The target is Immunity protein 35 domain-containing protein.

Target sequence: MSYHLAVWEGPRPVDDNAAQAAFARLRTEYLGGRRRIRASPLIEQYISQLLARWPDLGSDAEDDEDDIPWSDGPLIDNASGPLFYFGVVYSKYEEATEFAVDHARALGLVCFDPQTGRLAP

Starting minibinder: SMSEKELKKKLRYQLIKLKKEVKDEDYEVFFTVMELQELNRDGDFEKFKEVLEDFKEEYGGESEEISKILKEIYKLLFGN

In silico complex, binder last:
Amino acid sequence: MSYHLAVWEGPRPVDDNAAQAAFARLRTEYLGGRRRIRASPLIEQYISQLLARWPDLGSDAEDDEDDIPWSDGPLIDNASGPLFYFGVVYSKYEEATEFAVDHARALGLVCFDPQTGRLAP
Amino acid sequence: SMSEKELKKKLRYQLIKLKKEVKDEDYEVFFTVMELQELNRDGDFEKFKEVLEDFKEEYGGESEEISKILKEIYKLLFGN
Repeated sequence: MSYHLAVWEGPRPVDDNAAQAAFARLRTEYLGGRRRIRASPLIEQYISQLLARWPDLGSDAEDDEDDIPWSDGPLIDNASGPLFYFGVVYSKYEEATEFAVDHARALGLVCFDPQTGRLAP
Repeated sequence: SMSEKELKKKLRYQLIKLKKEVKDEDYEVFFTVMELQELNRDGDFEKFKEVLEDFKEEYGGESEEISKILKEIYKLLFGN
């Protein structure tokens, strides 16, 4: 079981309901059909920051898989244009999500928790 | 016989290939492959087989490449 976060480049939604609607639109637009495109430079930068802290799942460091928080990968394959959607394992969720939210905020990215329907700070 | 660690590693390789093959499909197909990756990471192979069977029934005939990947995954899980 995994905890998921949605991260995107764009105007910050005014509230949680607007964030849910934005995620639904972005998911359909960028993660479905023939709309898959290369991640934006800002999203690529964000993913690089995550991978600097923990290696990608499926990297050559496979013997250390238990220390990696990602539940799926490679992370770049979860990105399309301004949208990035990824999961972390529950056993490592607290540190990984804190790191991910903090770094998204630092880059001016929107971070949304679809499990609770809440816009992260 | 293959250890759980080796099984997870081989399945991960095939699931990464499958994920790339379905990236142009509807997001629900893509998310189902993400779910398979999560179940493999957790070692929940009972649920993995259930989700895999549903995926195969719905999408197993979509392309020759998807069919090949599914065949490899079944071989890893069932030894054939």

All structures and binding outcomes described here are computed predictions, not measurements.

With K23L, the mutant is predicted to outperform the starting design. In the loop after the binder's first helix, K23 makes a backbone hydrogen bond to target R36, whereas leucine packs against that arginine. Binder M34 also gains contact with target D72. A nonpolar side chain probably suits R36's aliphatic stem better than another positive charge does. This mutant becomes the parent.

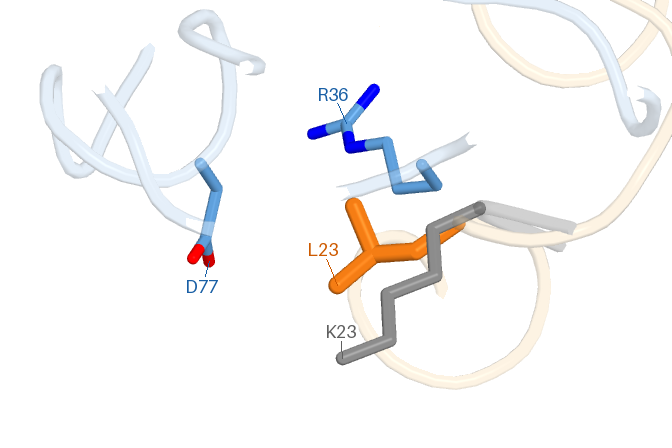
K23L near target R36 and D77, with the old side chain gray, the new one orange and target residues blue. In every panel, a dashed line is a polar contact in that particular model; the text goes by what most predictions agree on, which may be fewer bonds.

The predicted affinity of I16Y/F30H comes out far behind the parent's. In the first helix, I16 rests on target P74, while tyrosine also reaches G73 and D56 through S59. In the second, histidine trades F30's packing on target R36 and N78 for contact with D77 and a hydrogen bond to N78. Binder K20 loses its salt bridge to target D77, and binder Y27 and F31 leave target R27. These losses may outweigh the added contacts.

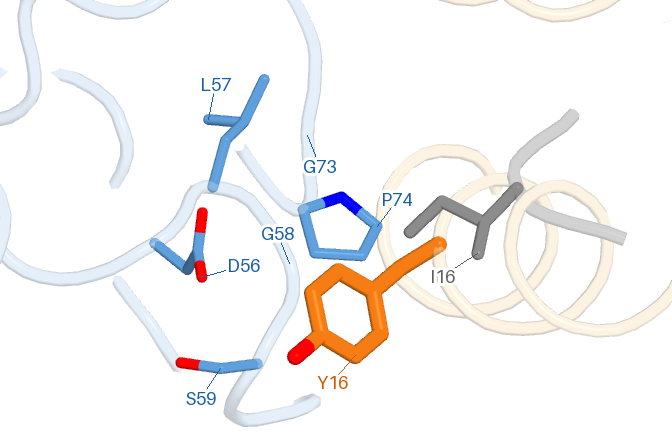
I16Y beside target D56, L57, G58, S59, G73 and P74.

With E25H in place, the binder is expected to bind about as well as the parent. Loop residue E25 only grazes target L31 through G33, and histidine makes a backbone hydrogen bond with G33. That bond brings no evident benefit, and the mutation is not kept.

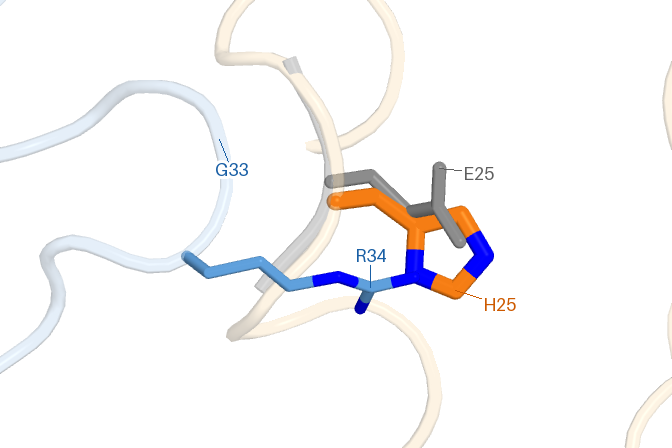
E25H beside target G33 and R34.

Against F31L/R41M, the parent remains the better predicted binder. Both sites lie in the second helix. F31 packs on target R27, L31 and Y85, but leucine just brushes Y85. R41 forms a salt bridge with target E65 and hydrogen bonds to the backbone of E65, I68 and W70. Methionine cannot make those bonds and lies against target L57 and S71 instead. Either loss could explain the decline.

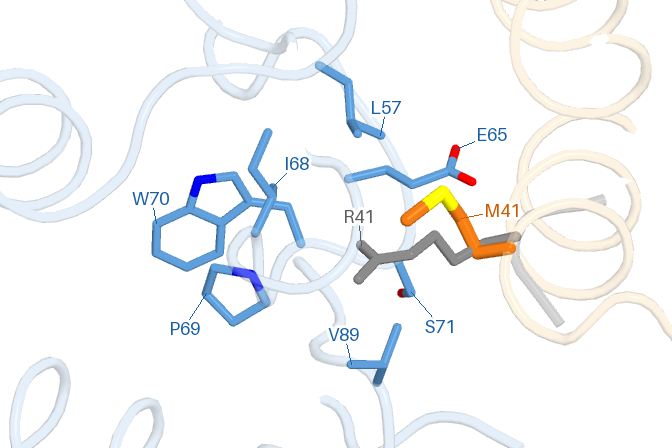
R41M at the target surface around E65, I68 and W70.

For Q37I, computed affinity falls behind the parent's. Isoleucine keeps this second-helix position against target D72 but loses glutamine's hydrogen bond to the target G73 backbone. Binder E38 gains a hydrogen bond to target S71, while binder R12, K19 and R41 lose some packing. The site appears to prefer a polar side chain.

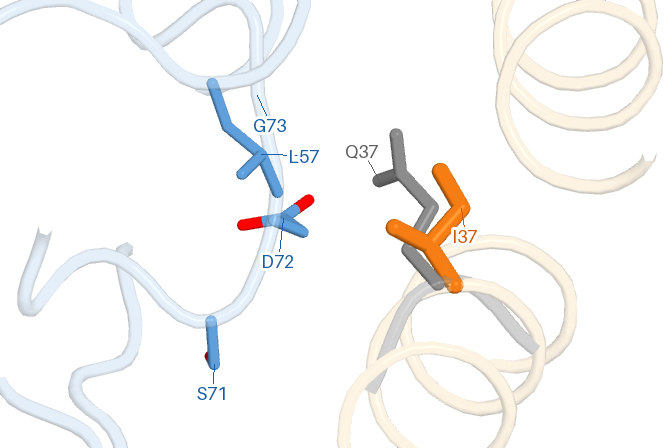
Q37I beside target L57, S71, D72 and G73.

Carrying F30K/R41F, the binder is predicted to bind far worse, and the model cannot place it reliably. There are no new contacts to interpret. Lysine could be repelled by target R36, on which F30 packs, and phenylalanine cannot supply R41's hydrogen bonds.

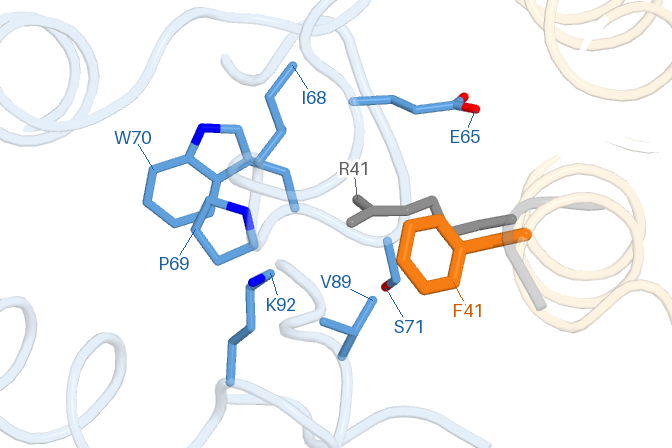
R41F with target residues including E65, I68, W70 and V89.

If K20R/M34E is made, the parent is expected to be much the better binder. Again no dependable binding geometry emerges. K20 pairs with target D77, and M34 packs on target D72 and Y85. Arginine preserves the charge, whereas glutamate would put an acid beside D72. That makes M34E the likelier chemical culprit, though neither mutation is tested alone.

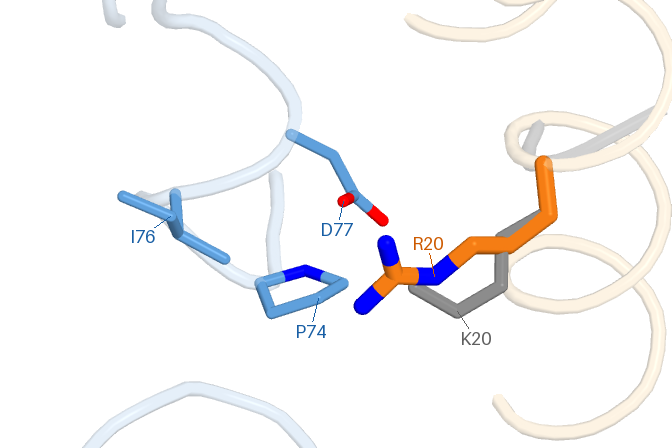
K20R, laid onto the parent's pose, near target P74, I76 and D77.

The modelled affinity of F31M comes out level with the parent's. Methionine gives up target R27 and L31 but still packs on Y85, suggesting that Y85 is the contact that matters most here. The parent keeps F31.

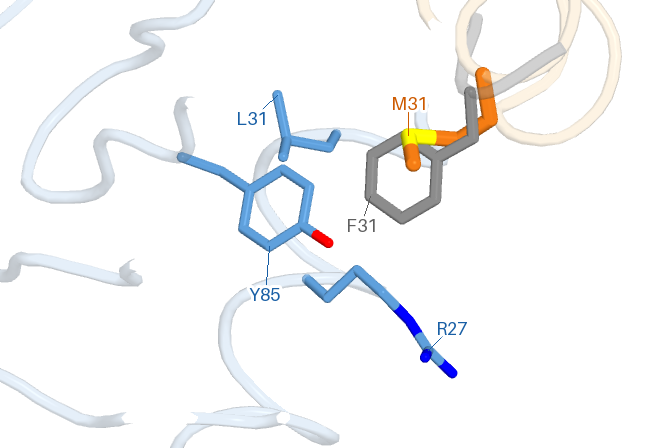
F31M facing target R27, L31 and Y85.

With K20E/E38R, weaker binding is predicted. E20 replaces the salt bridge to target D77 with a close approach of like charges. In the second helix, R38 removes such an approach to target D72, keeps the packing on S2 and S71, and adds contact with M1 and a backbone hydrogen bond with S71. However, it loses E38's hydrogen bond to target H4. Either that loss or repulsion at D77 could be responsible.

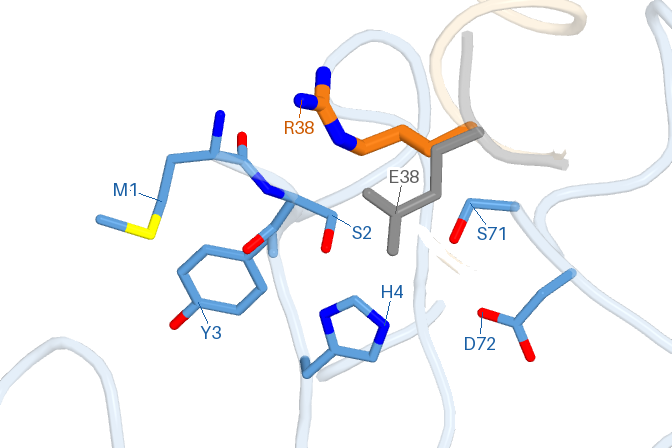
E38R among target M1, S2, Y3, H4, S71 and D72.

F31M/R41K is predicted to match the parent. M31 again packs only on target Y85. K41 retains contact with target V89 and hydrogen bonds to the E65 and I68 backbone, but drops the W70 bond and the E65 salt bridge. A long, positively charged donor seems sufficient in this background. The parent is unchanged.

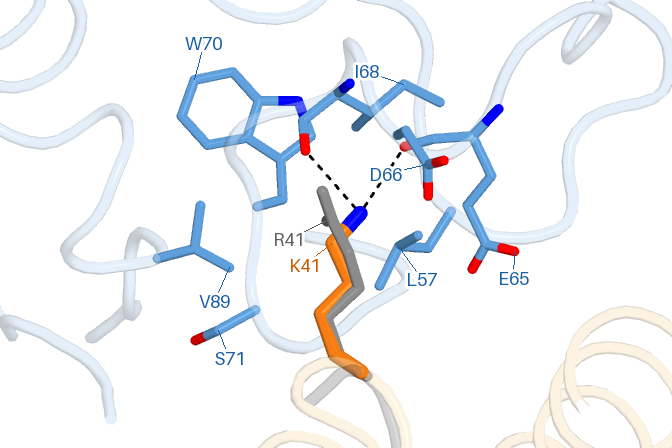
R41K in the F31M/R41K mutant, near target E65, I68, W70 and V89.

For F31Y/R41K, predicted affinity lands far below the parent's. K41 makes the same contacts as in the previous mutant, and only position 31 differs, which points to the tyrosine. It hardly reaches target Y85 and leaves R27 and L31, while binder R12, K19 and F30 also lose packing. Its hydroxyl may be hard to accommodate on this largely nonpolar patch.

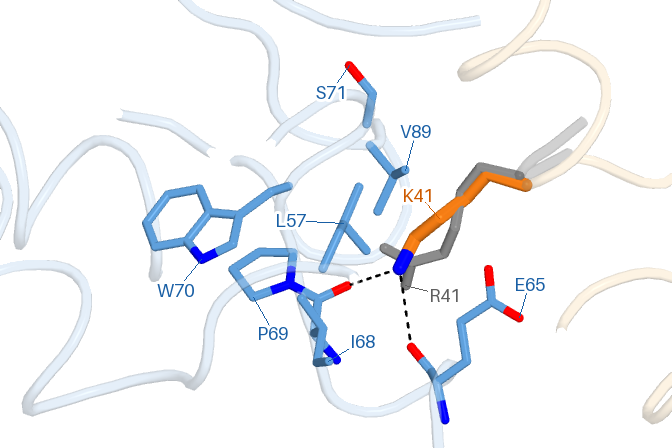
R41K in the F31Y/R41K mutant, near target E65, I68, W70 and V89.

With K19E/K20R in place, the binder is expected to bind much more weakly, and its placement becomes uncertain. From the first helix, K19 forms a salt bridge with target D72, packs on D77 and hydrogen bonds to N78. Reversing its charge between these acids is probably costly. Still, K20R is present in an earlier mutant that also loses its placement, so it cannot be assumed harmless.

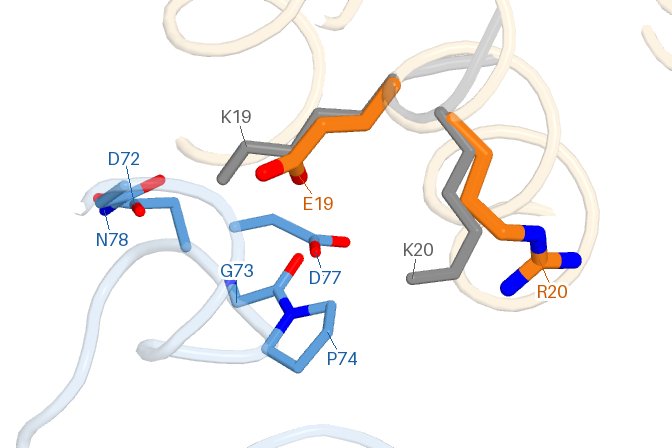
K19E and K20R, laid onto the parent's pose, near target D72, D77 and N78.

Should F30E/F31A go ahead, the parent stays far ahead in predicted binding. E30 replaces phenylalanine's packing with a salt bridge to target R36, but A31 makes no lasting contact. Binder Y27 also leaves target R27, and binder M34 leaves target Y85. The new charge pair apparently cannot offset so much lost packing.

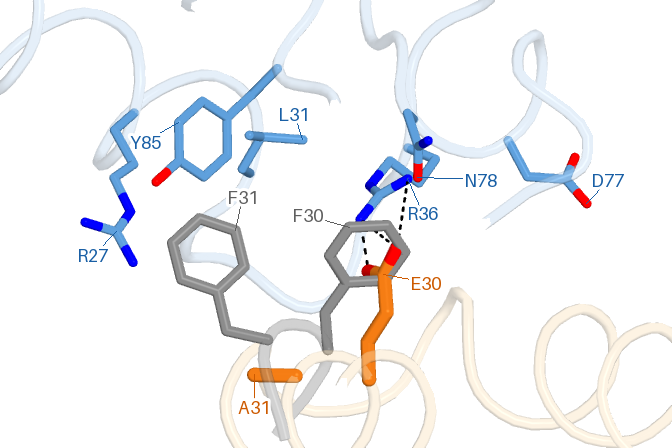
F30E and F31A with target residues including R27, L31, R36 and Y85.

The computed affinity of K20M/Y27I trails the parent's by a wide margin. Methionine loses the salt bridge to target D77 and finds no stable replacement. Early in the second helix, isoleucine keeps tyrosine's packing on target R27 and L31 but misses G32. Binder M34 also loses target D72. The missing salt bridge is a plausible cause, although it is not isolated.

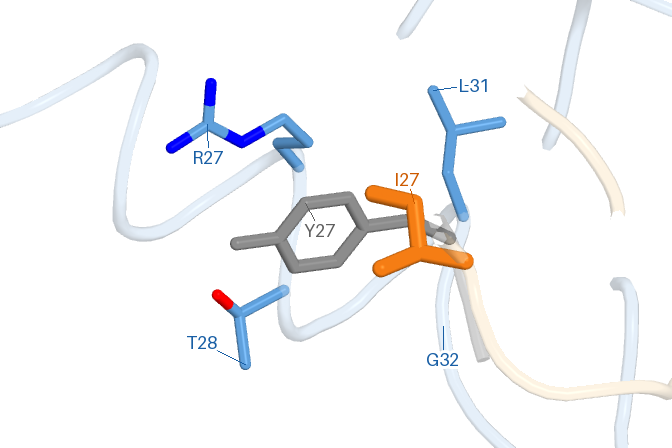
Y27I beside target R27, T28, L31 and G32.

With M34R/Y59H, the binder is predicted to bind better. Arginine keeps methionine's packing on target D72 and Y85, adds contact with N78, and hydrogen bonds to N78 and the Y85 backbone. Its charge should also suit D72. Position 59, in the third helix, has no persistent target contact before or after. The contacts therefore point to M34R, though a contribution from Y59H cannot be excluded. Despite some lost packing at binder R12, Y27 and F30, this mutant becomes the parent.

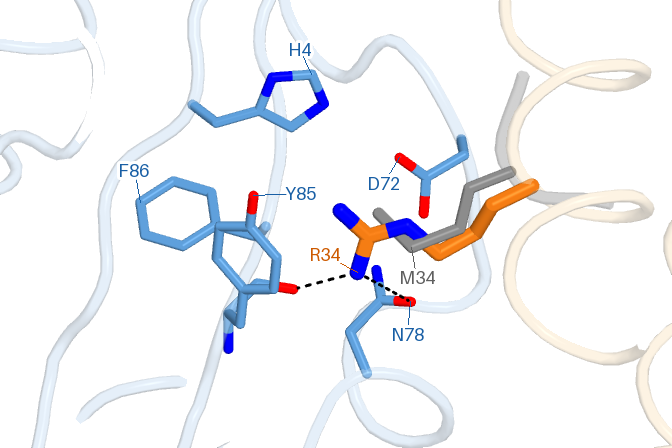
M34R among target H4, D72, N78, Y85 and F86.

If Q37K/R41N is introduced, the new parent is much the stronger predicted binder. K37 keeps the hydrogen bond to the target G73 backbone and adds a salt bridge with D72. The short N41, however, only skims the target, losing arginine's bonds to E65, I68 and W70. Binder K19, K20 and L23 also lose contacts with target D77. Insufficient reach at position 41 is a likely contributor.

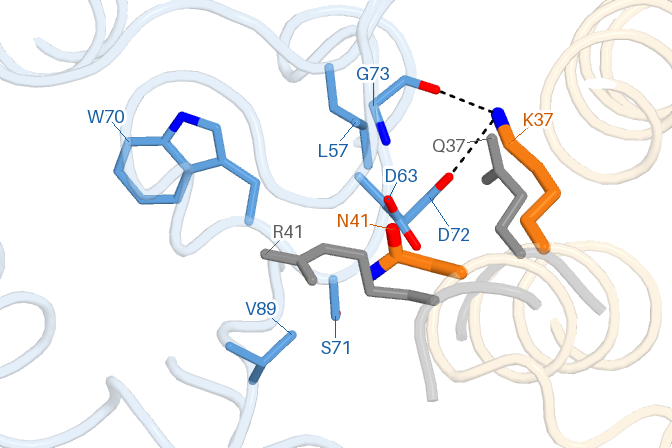
R41N and Q37K with target residues including W70, S71, D72 and G73.

The predicted affinity of E25S/Y27E comes out ahead of the parent's. Binder Y27 by now packs only on target G32, whereas glutamate packs and forms a salt bridge with target R27 and hydrogen bonds to T28. Binder F30 leaves target R36. S25 makes a backbone hydrogen bond with target G33, but that bond brings no gain in E25H, so the new charge pairing is the likelier explanation. Both mutations pass into the parent.

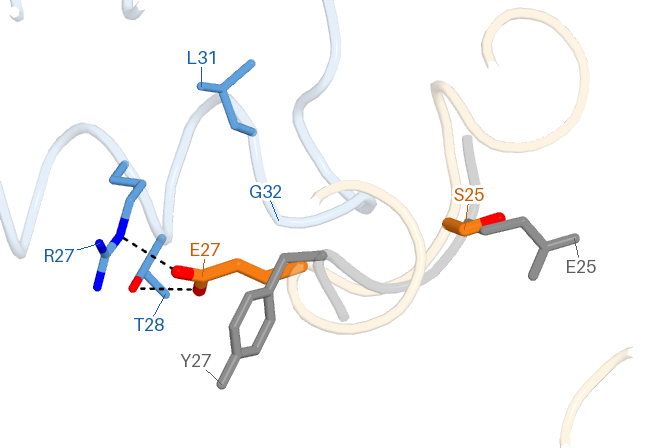
Y27E and E25S near target R27, T28, L31 and G32.

With R12A/K19I, the model predicts far weaker binding and a shifted pose. In the first helix, alanine loses R12's packing on target L57 and its salt bridge with E65. Isoleucine loses K19's contacts with target D72, D77 and N78. Binder Y13 moves onto target L57 and G58, while binder I16 leaves target P74 and binder L23 leaves target R36. The two basic residues probably help hold this helix in position.

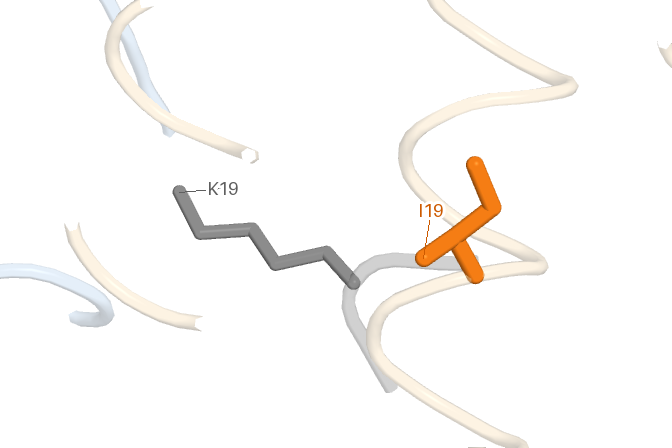
K19I, with the old binder laid onto the new pose and no target residue close enough to draw.

The best design overall is K23L/E25S/Y27E/M34R/Y59H, which has a confidently modelled interface and is predicted to bind far better than the starting design.

Final sequence: SMSEKELKKKLRYQLIKLKKEVLDSDEEVFFTVRELQELNRDGDFEKFKEVLEDFKEEHGGESEEISKILKEIYKLLFGN

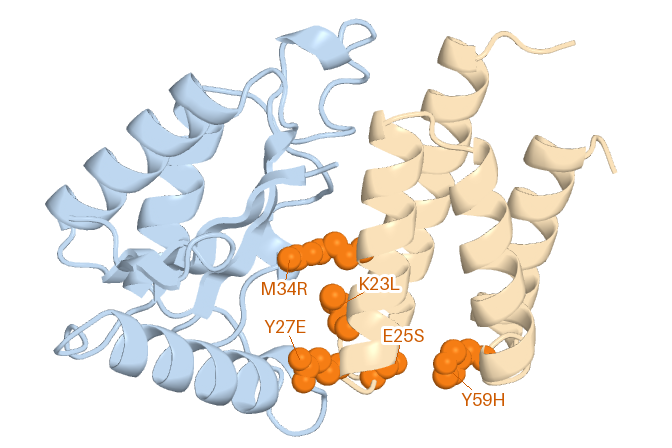
The final complex, with the target pale blue, the binder pale orange and side chains that differ from the start as orange spheres.

The predictions favor a binder that meets the target's acidic surface with positive charge: R12 at target E65, K19 and R34 at target D72 and N78, and K20 at target D77. Binder position 41 appears to need a long donor, arginine or lysine, for the target backbone around E65 and I68. Position 37 prefers a polar side chain that can reach the target G73 backbone. Near the target's arginines, the favored residues are leucine at binder position 23, against R36, and glutamate at position 27, against R27. Position 31 should be phenylalanine or methionine, packed on target Y85.

The predictions disfavor tyrosine at binder position 31 and isoleucine at 37. Mutants with acids at 19, 20 or 34, a small residue at 31, or a short or nonpolar residue at 41 also fare worse, although that evidence comes from paired mutations. Added contacts are a poor guide when they come at the expense of established ones.